Designing an antibody Fv against a Pseudomonadaceae ABM domain protein

The helical site on this ABM domain-containing protein from Pseudomonadaceae posed a mixed chemical problem. Alanines, leucines and prolines offered nonpolar surface to cover, but they lay among acidic and basic side chains, which are costly to take out of water without a suitable partner.

Target sequence: MNQAVRVVALLQAREGRAAEVERLLLACVQPSRAEDGCLSYVLHRSLDEAGRFVFVERWADRDAIERHRRMPHYRAMADAVADLLADRQVFLLEELPAASLSPVDPEPTRPHEE

Starting Fv: VH: QVQLQESGPGLVKPSETLSLTCTVSGFSVSDYDLHWVRQAPGKGLEWLGVIDDDGDTSYNTPFTSRLTISVDTSKNQFSLKLSSVTAADTAVYYCARERSGAIDHWGQGTLVTVSS VL: EIVLTQSPDFQSVTPKEKVTITCRASQSVFIFLHWYQQKPDQSPKLLIKHAITLESGIPSRFSGSGSGTDFTLTINSLEAEDAATYYCQQRYFPPFTFGQGTKLEIK

Co-folded model of the target and the binder:
């Protein structure tokens, strides 16, 4: 079930270009959410860094991400922002579920064995 | 300064290949998507095709079998070849540069007449 | 193929009037629509990119609006030098088609 791949994309707009970048990135949101294999697709603006934008995404598998990068809305957005960004980093991520850790004293009403 | 200039024969015989070169200055052909657009006398603009900065091409549907767009990075040029021309291919041909998703600079255009 | 239909094909206009040109796409192009001006015997010139963004050096009397399938170019107070043919172009999905053009002439 949760073989999903998470994507975090960090984008920094050049000085004076934040509004234009934001508009172009937003245009990609609804069509991306409509793709088969898109589980979530959310654009964020940084509260700390002016002109910093972050996509937080979930995809069914890596093939869905590869298809996404060939979609018209992705290509149109990428071409439009290419010279408006000072920086771009993309991270494909596997979630590390907390439940994979053994609980410490998970049964507090019973003494632990040695 | 960004400049684009079309060059090539102004007269081409029917059934032959129309061949044009766009020479650019102020930028590298490898850094931008590059377009060809034509305009028949008294008519509107007709998009022919694009070559992107990775060398991939996309052509307008009626031209997929006849059109080739290519880049020569060493000469800072890109070119158009249109095979099997007819009188319907008579037009002003423009080369153009795309920046930020829109065509921001156009060549001055060159008239190509297809006639016996 | 995405077809762009402009309206009107031709308009005779008086200086200082407000002029509106429309472009309708056969399917959504979101905001990836541009406007070009072509004066007689000249190359086209970019006016507006991404539906609303005025290109550097273009007079503020030009503006664009719309998204999806319906777009408008407005000239707020027409000047004699604005006599030209105006084209919309979508840059969303290839082929990157142009509208058929709208010719403005001065009365």
């Amino acid at each position: 079930m949760n073989q999903a791949v998470r994507v975090v994309a960090l984008l920094q707009a050049r000085e004076g270009r934040a509004a234009e970048v934001e508009r172009l990135l937003l245009a990609c949101v609804q069509p991306s959410r409509a793709e088969d294999g898109c589980l979530s697709y959310v654009l964020h603006r940084s509260l700390d860094e002016a002109g910093r934008f972050v996509f937080v995404e979930r995809w069914a598998d890596r093939d869905a991400i590869e298809r996404h990068r060939r979609m018209p809305h992705y290509r149109a957005m990428a071409d439009a922002v290419a010279d408006l960004l000072a920086d771009r980093q993309v991270f494909l991520l596997e979630e590390l579920p907390a439940a994979s850790l053994s609980p410490v004293d998970p049964e507090p009403t019973r003494p632990h064995e040695e | 300064q960004v400049q684009l200039q079309e060059s090539g024969p102004g007269l081409v015989k029917p059934s032959e290949t129309l061949s044009l070169t766009c020479t650019v200055s102020g930028f590298s052909v490898s850094d931008y998507d590059l377009h060809w657009v034509r305009q028949a006398p008294g008519k509107g603009l007709e998009w022919l095709g694009v070559i992107d900065d990775d060398g991939d091409t996309s052509y307008n549907t009626p031209f997929t079998s006849r059109l080739t767009i290519s880049v020569d990075t060493s000469k800072n040029q890109f070119s158009l070849k249109l095979s099997s021309v007819t009188a319907a291919d008579t037009a002003v041909y423009y080369c153009a540069r795309e920046r930020s998703g829109a065509i921001d600079h156009w060549g001055q255009g060159t008239l190509v007449t297809v006639s016996s | 193929e995405i077809v762009l239909t402009q309206s009107p094909d031709f308009q005779s206009v008086t200086p200082k009037e407000k002029v509106t040109i429309t472009c309708r796409a056969s399917q959504s192009v979101f905001i990836f629509l541009h406007w070009y001006q072509q004066k007689p015997d000249q190359s086209p010139k970019l006016l507006i990119k991404h539906a609303i963004t005025l290109e550097s050096g273009i007079p503020s009397r030009f503006s664009g609006s719309g998204s999806g399938t319906d777009f408008t170019l407005t000239i707020n107070s027409l000047e004699a030098e604005d006599a030209a043919t105006y084209y919309c172009q979508q840059r969303y999905f290839p082929p990157f088609t142009f509208g058929q053009g709208t010719k403005l002439e001065i009365k």

All structures and outcomes here came from building and evaluating interfaces computationally, and none was measured. Residues are numbered sequentially along each chain, and the antibody's are marked heavy or light. Each variant was made from the running best, and its mutations were carried forward only where stated.

1. When light I31→F was introduced into the starting design, predicted binding was greatly weakened. This CDR-L1 isoleucine had nestled against target R23, L24 and A27, whereas phenylalanine reached only R23. The flat ring probably fitted this patch less well than a compact, branched side chain, and a new hydrogen bond from light T53 to target E20 did not compensate.

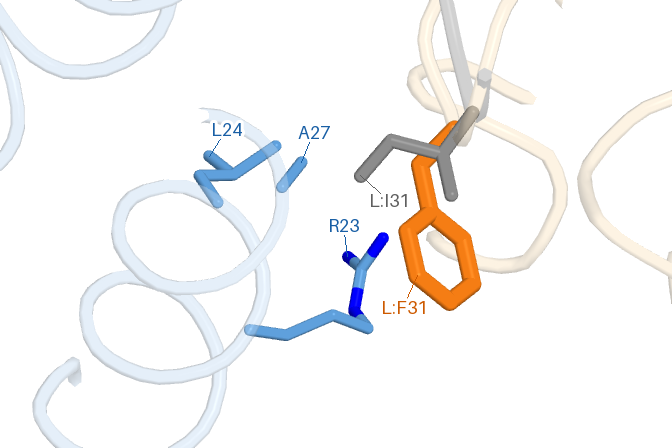
Light I31→F beside target R23, L24 and A27, with the old side chain in gray, the new one in orange and target residues in blue. Only one of the repeated predictions is pictured each time, with dashes for its possible hydrogen bonds; the discussion ignores those that don't recur across predictions.

2. Put simply, light R91→N was predicted to make the binder stick much less tightly. The CDR-L3 arginine had formed a salt bridge with target D79, while the shorter, neutral asparagine merely grazed target A76. Heavy S100 also lost its hydrogen bond to target D83. This acidic stretch seemed to need a positive partner with reach.

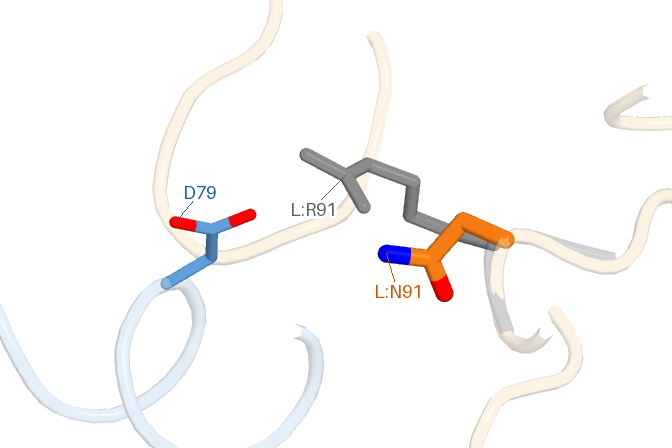
Light R91→N with target D79.

3. The calculations indicated that light H50→E strongly disfavored complex formation. In CDR-L2, glutamate kept the backbone hydrogen bond to target R23 and the contact with target L24, but lost touch with target A80. It also put a negative charge near target E20, so repulsion plausibly added to the poorer packing.

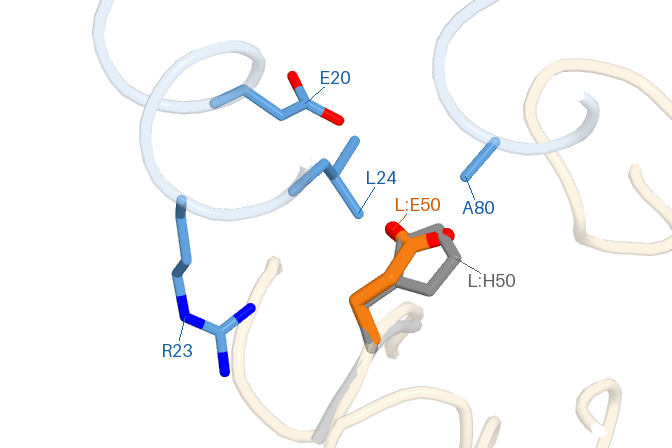
Light H50→E with target E20, R23, L24 and A80.

4. Light K49→N together with light A51→Y left the Fv a far weaker predicted binder. The framework lysine had only brushed target E20, and the CDR-L2 alanine target R23, and neither replacement held a steady contact. Between them, light H50 lost its backbone hydrogen bond to target R23, although heavy S100 gained contact with target A80. The loop may have shifted, but neither mutation could be blamed individually.

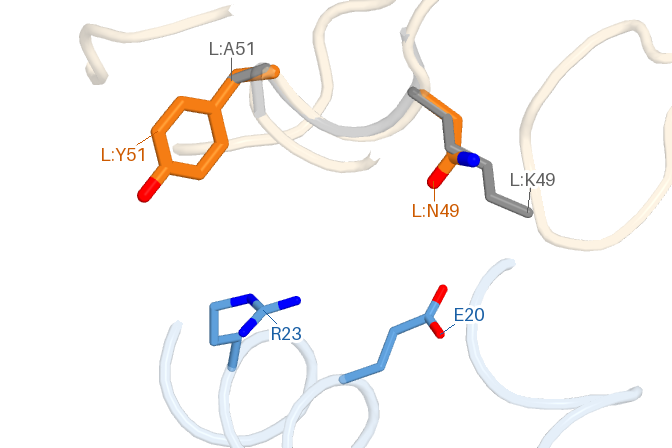
Light K49→N and light A51→Y with target E20 and R23.

5. Once light F93→M was in place, binding was expected to increase, and this variant became the running best. Both side chains at this CDR-L3 position rested against target P72, so the contacts did not explain the gain. Flexible methionine may simply have settled more comfortably against the proline ring.

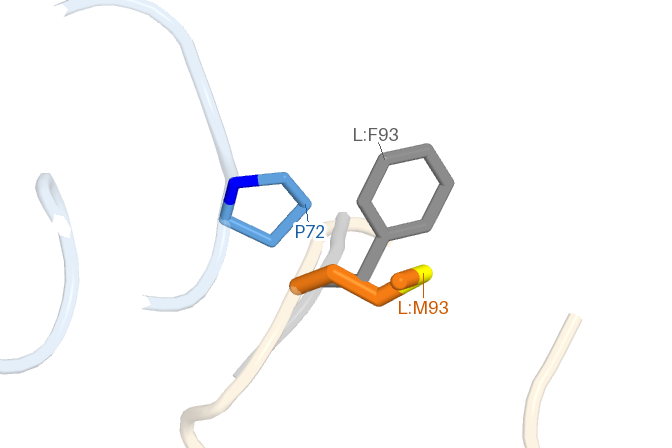
Light F93→M with target P72.

6. With heavy E98→Q, the modelled binder gripped the target about the same, so the glutamate stayed. This CDR-H3 residue had held its negative charge near target D79, which the neutral glutamine only skimmed. Removing a like-charge pair can help, but this one apparently cost little.

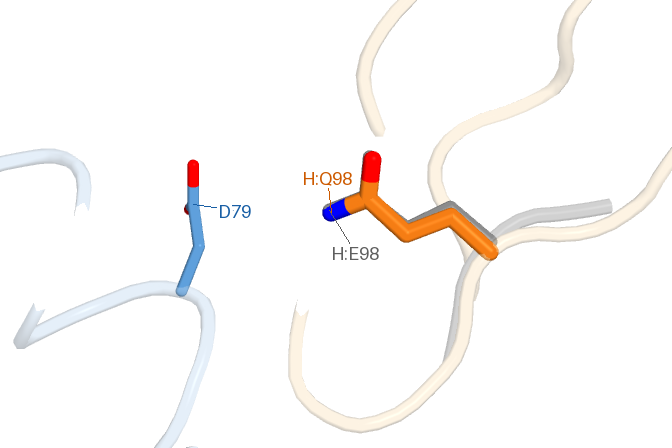
Heavy E98→Q with target D79.

7. When heavy R99→Y was introduced into the running best, predicted binding improved, and the mutation was kept. The CDR-H3 tyrosine still lay against target D83 but gave up arginine's salt bridge to it. Heavy S100 traded a hydrogen bond to target D83 for one to the backbone of target A80 and gained contact with target L84, while light K49 formed a salt bridge with target E20. The benefit may therefore have come from how the surrounding interface settled.

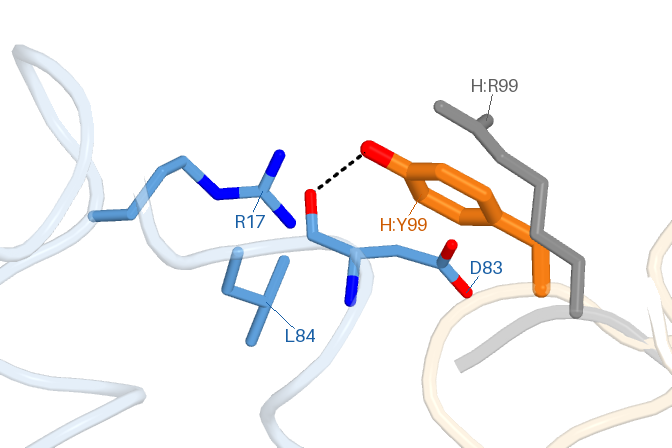
Heavy R99→Y with target R17, D83 and L84.

8. Heavy Y99→Q plus heavy S100→A was predicted to make the binder stick less tightly. Glutamine still touched target D83 and alanine still touched target L84, but the serine's hydrogen bonds to target A80 and D83 were gone. Losing either the serine hydroxyl or the aromatic ring could have been responsible.

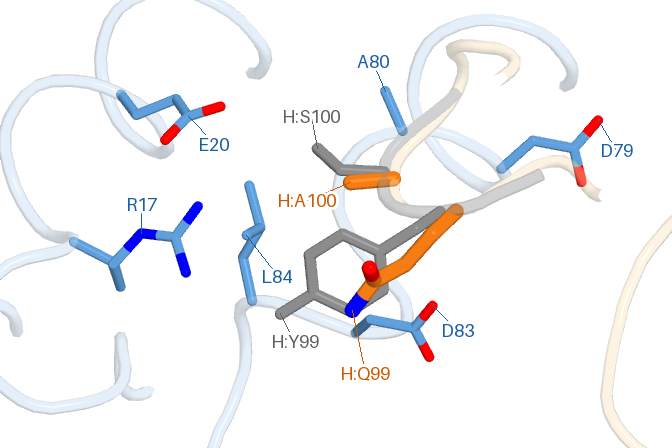
Heavy Y99→Q and heavy S100→A with target residues including R17, A80, D83 and L84.

9. The calculations indicated that light K49→Y was roughly neutral toward complex formation, and it was not kept. Lysine had paired with target E20 while sitting near the like charge of target R17. Tyrosine instead hydrogen-bonded to that arginine and leaned on the glutamate, which also gained a hydrogen bond from light H50. It looked like an even trade.

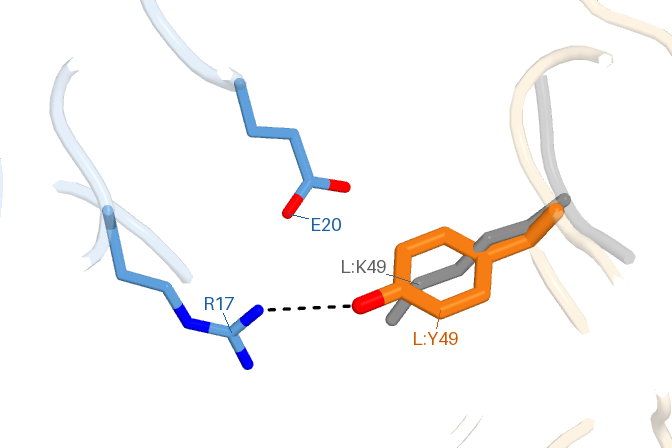
Light K49→Y with target R17 and E20.

10. Light Y92→R left the Fv a much weaker binder in the predictions. The CDR-L3 tyrosine had lain against target P72 and H73, both ring-shaped partners well suited to an aromatic side chain. The arginine could not be placed reliably, so lost ring packing was only a tentative explanation.

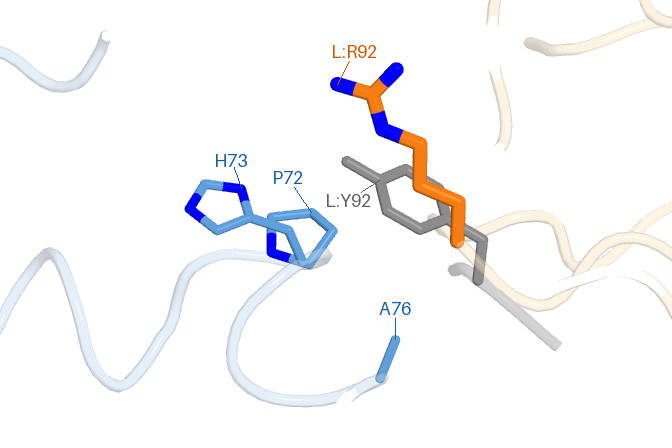
Light Y92→R with target P72, H73 and A76.

11. Once light F30→M and light K49→R were made together, binding was expected to increase, and both were carried forward. In CDR-L1, phenylalanine had contacted only target P31, whereas methionine also reached target A27 and H73. Arginine made just glancing contact with target E20, giving up lysine's salt bridge but also its closeness to target R17. Meanwhile, heavy Y99 gained a hydrogen bond to target R17 and contact with target L84. Methionine's wider coverage was an appealing explanation, but neither mutation was tested alone.

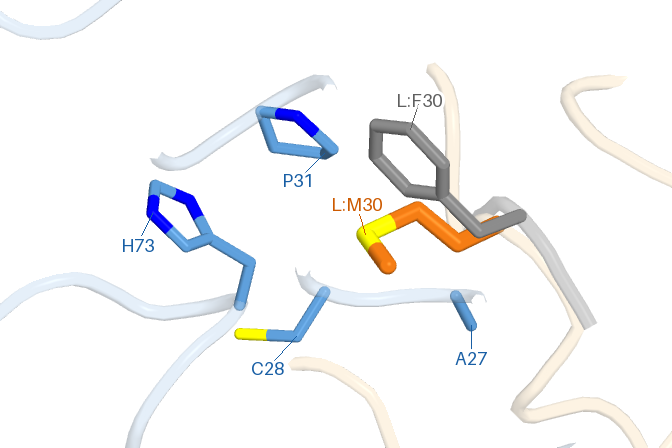
Light F30→M with target A27, C28, P31 and H73.

12. With light Y92→R, now on the updated running best, the modelled binder gripped the target far worse. Arginine made only faint contact with target P72, H73 and A76, where tyrosine had sat firmly against the proline and histidine. This supported the idea that a flexible, charged chain was a poor substitute for the ring.

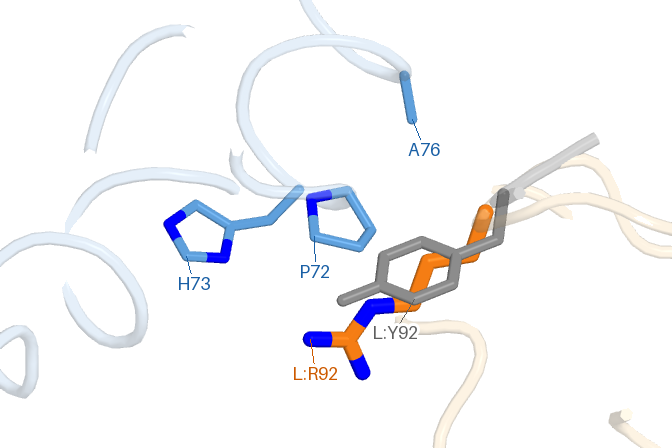
Light Y92→R with target P72, H73 and A76 nearby.

13. When light I52→E was introduced, predicted binding was essentially unchanged, so the isoleucine stayed. Glutamate preserved this CDR-L2 position's contact with target R23 and added a salt bridge to it. The attraction may have done no more than repay the cost of stripping water from the charges.

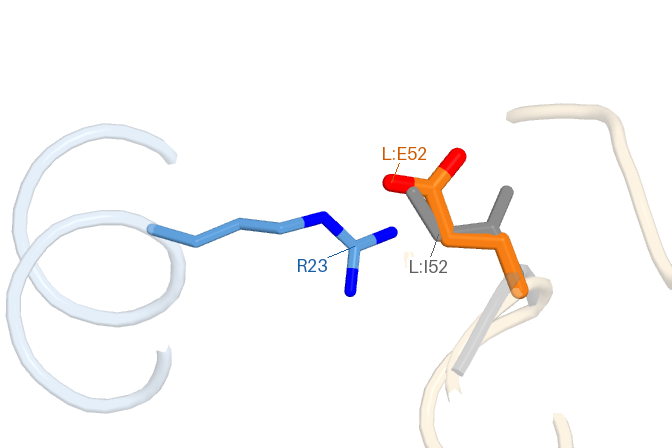
Light I52→E with target R23.

14. Put simply, heavy D31→S was predicted to leave the binder sticking much as before, and it was not kept. Both residues at this CDR-H1 position scarcely reached target D83, so there was probably little to gain or lose.

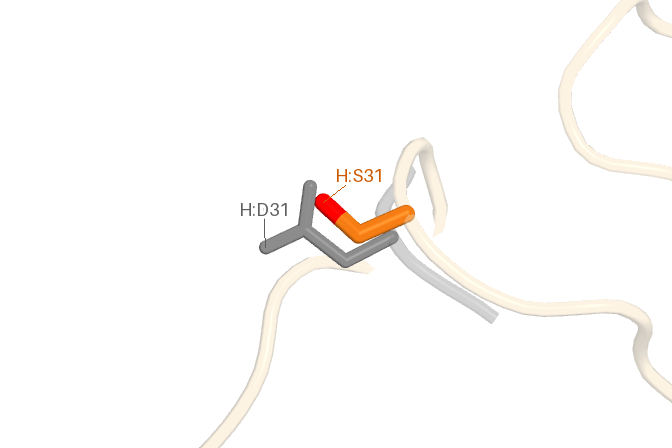
Heavy D31→S, with no target residue close enough to be drawn.

15. The calculations indicated that the reversion heavy Y99→R disfavored complex formation. Arginine regained the salt bridge with target D83, but lost contact with target L84 and replaced the hydrogen bond to target R17 with a nearby like charge. Heavy S100 switched its hydrogen bond from the backbone of target A80 back to target D83. Neutral tyrosine seemed better suited to a spot flanked by opposite charges.

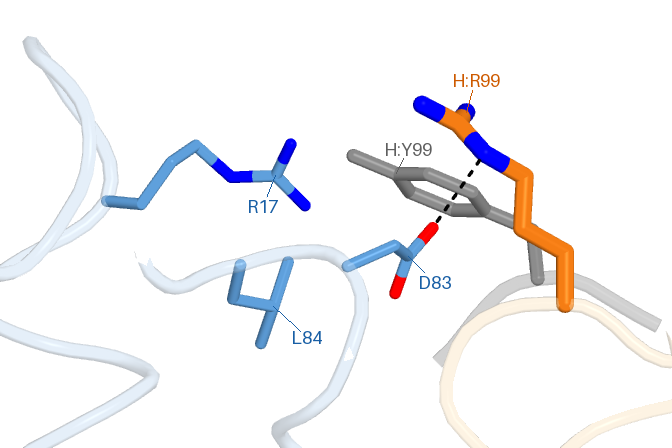
Heavy Y99→R with target R17, D83 and L84.

The best design overall carried heavy R99→Y with light F30→M, K49→R and F93→M. It was predicted to bind far better than the starting Fv, and its interface was modelled with confidence.

Final Fv: VH: QVQLQESGPGLVKPSETLSLTCTVSGFSVSDYDLHWVRQAPGKGLEWLGVIDDDGDTSYNTPFTSRLTISVDTSKNQFSLKLSSVTAADTAVYYCAREYSGAIDHWGQGTLVTVSS VL: EIVLTQSPDFQSVTPKEKVTITCRASQSVMIFLHWYQQKPDQSPKLLIRHAITLESGIPSRFSGSGSGTDFTLTINSLEAEDAATYYCQQRYMPPFTFGQGTKLEIK

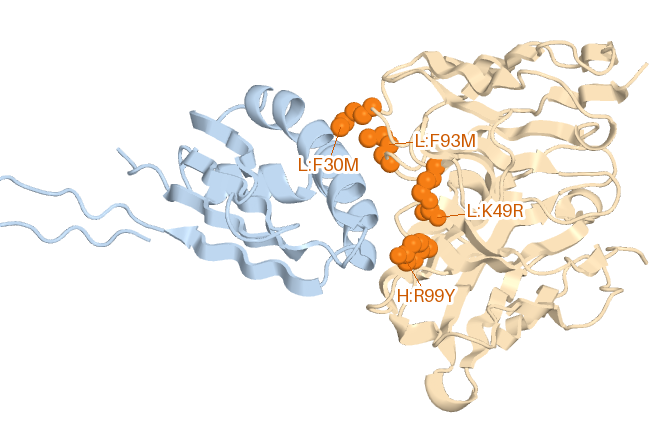
The whole final complex, with the target in pale blue, the binder in pale orange and the side chains that differ from the start as orange spheres.

For this target, the predictions favored well-fitted packing supported by selected polar contacts. On the light chain, that meant branched I31 against target L24 and A27, aromatic Y92 against target P72 and H73, positive R91 opposite target D79, and histidine over glutamate at position 50. Methionine was preferred to phenylalanine at light 93, and possibly at light 30, where it was tested only alongside light R49. On the heavy chain, they favored Y99 among target R17, D83 and L84, probably helped by heavy S100 hydrogen-bonding to the target backbone.

The predictions argued against phenylalanine at light 31, a short neutral residue at light 91, arginine at light 92 or heavy 99, and the pairing of light N49 with light Y51. Adding a salt bridge at light 52 or removing a like charge at heavy 98 brought no clear predicted gain, so each charge was best judged together with its neighbors and the packing around it.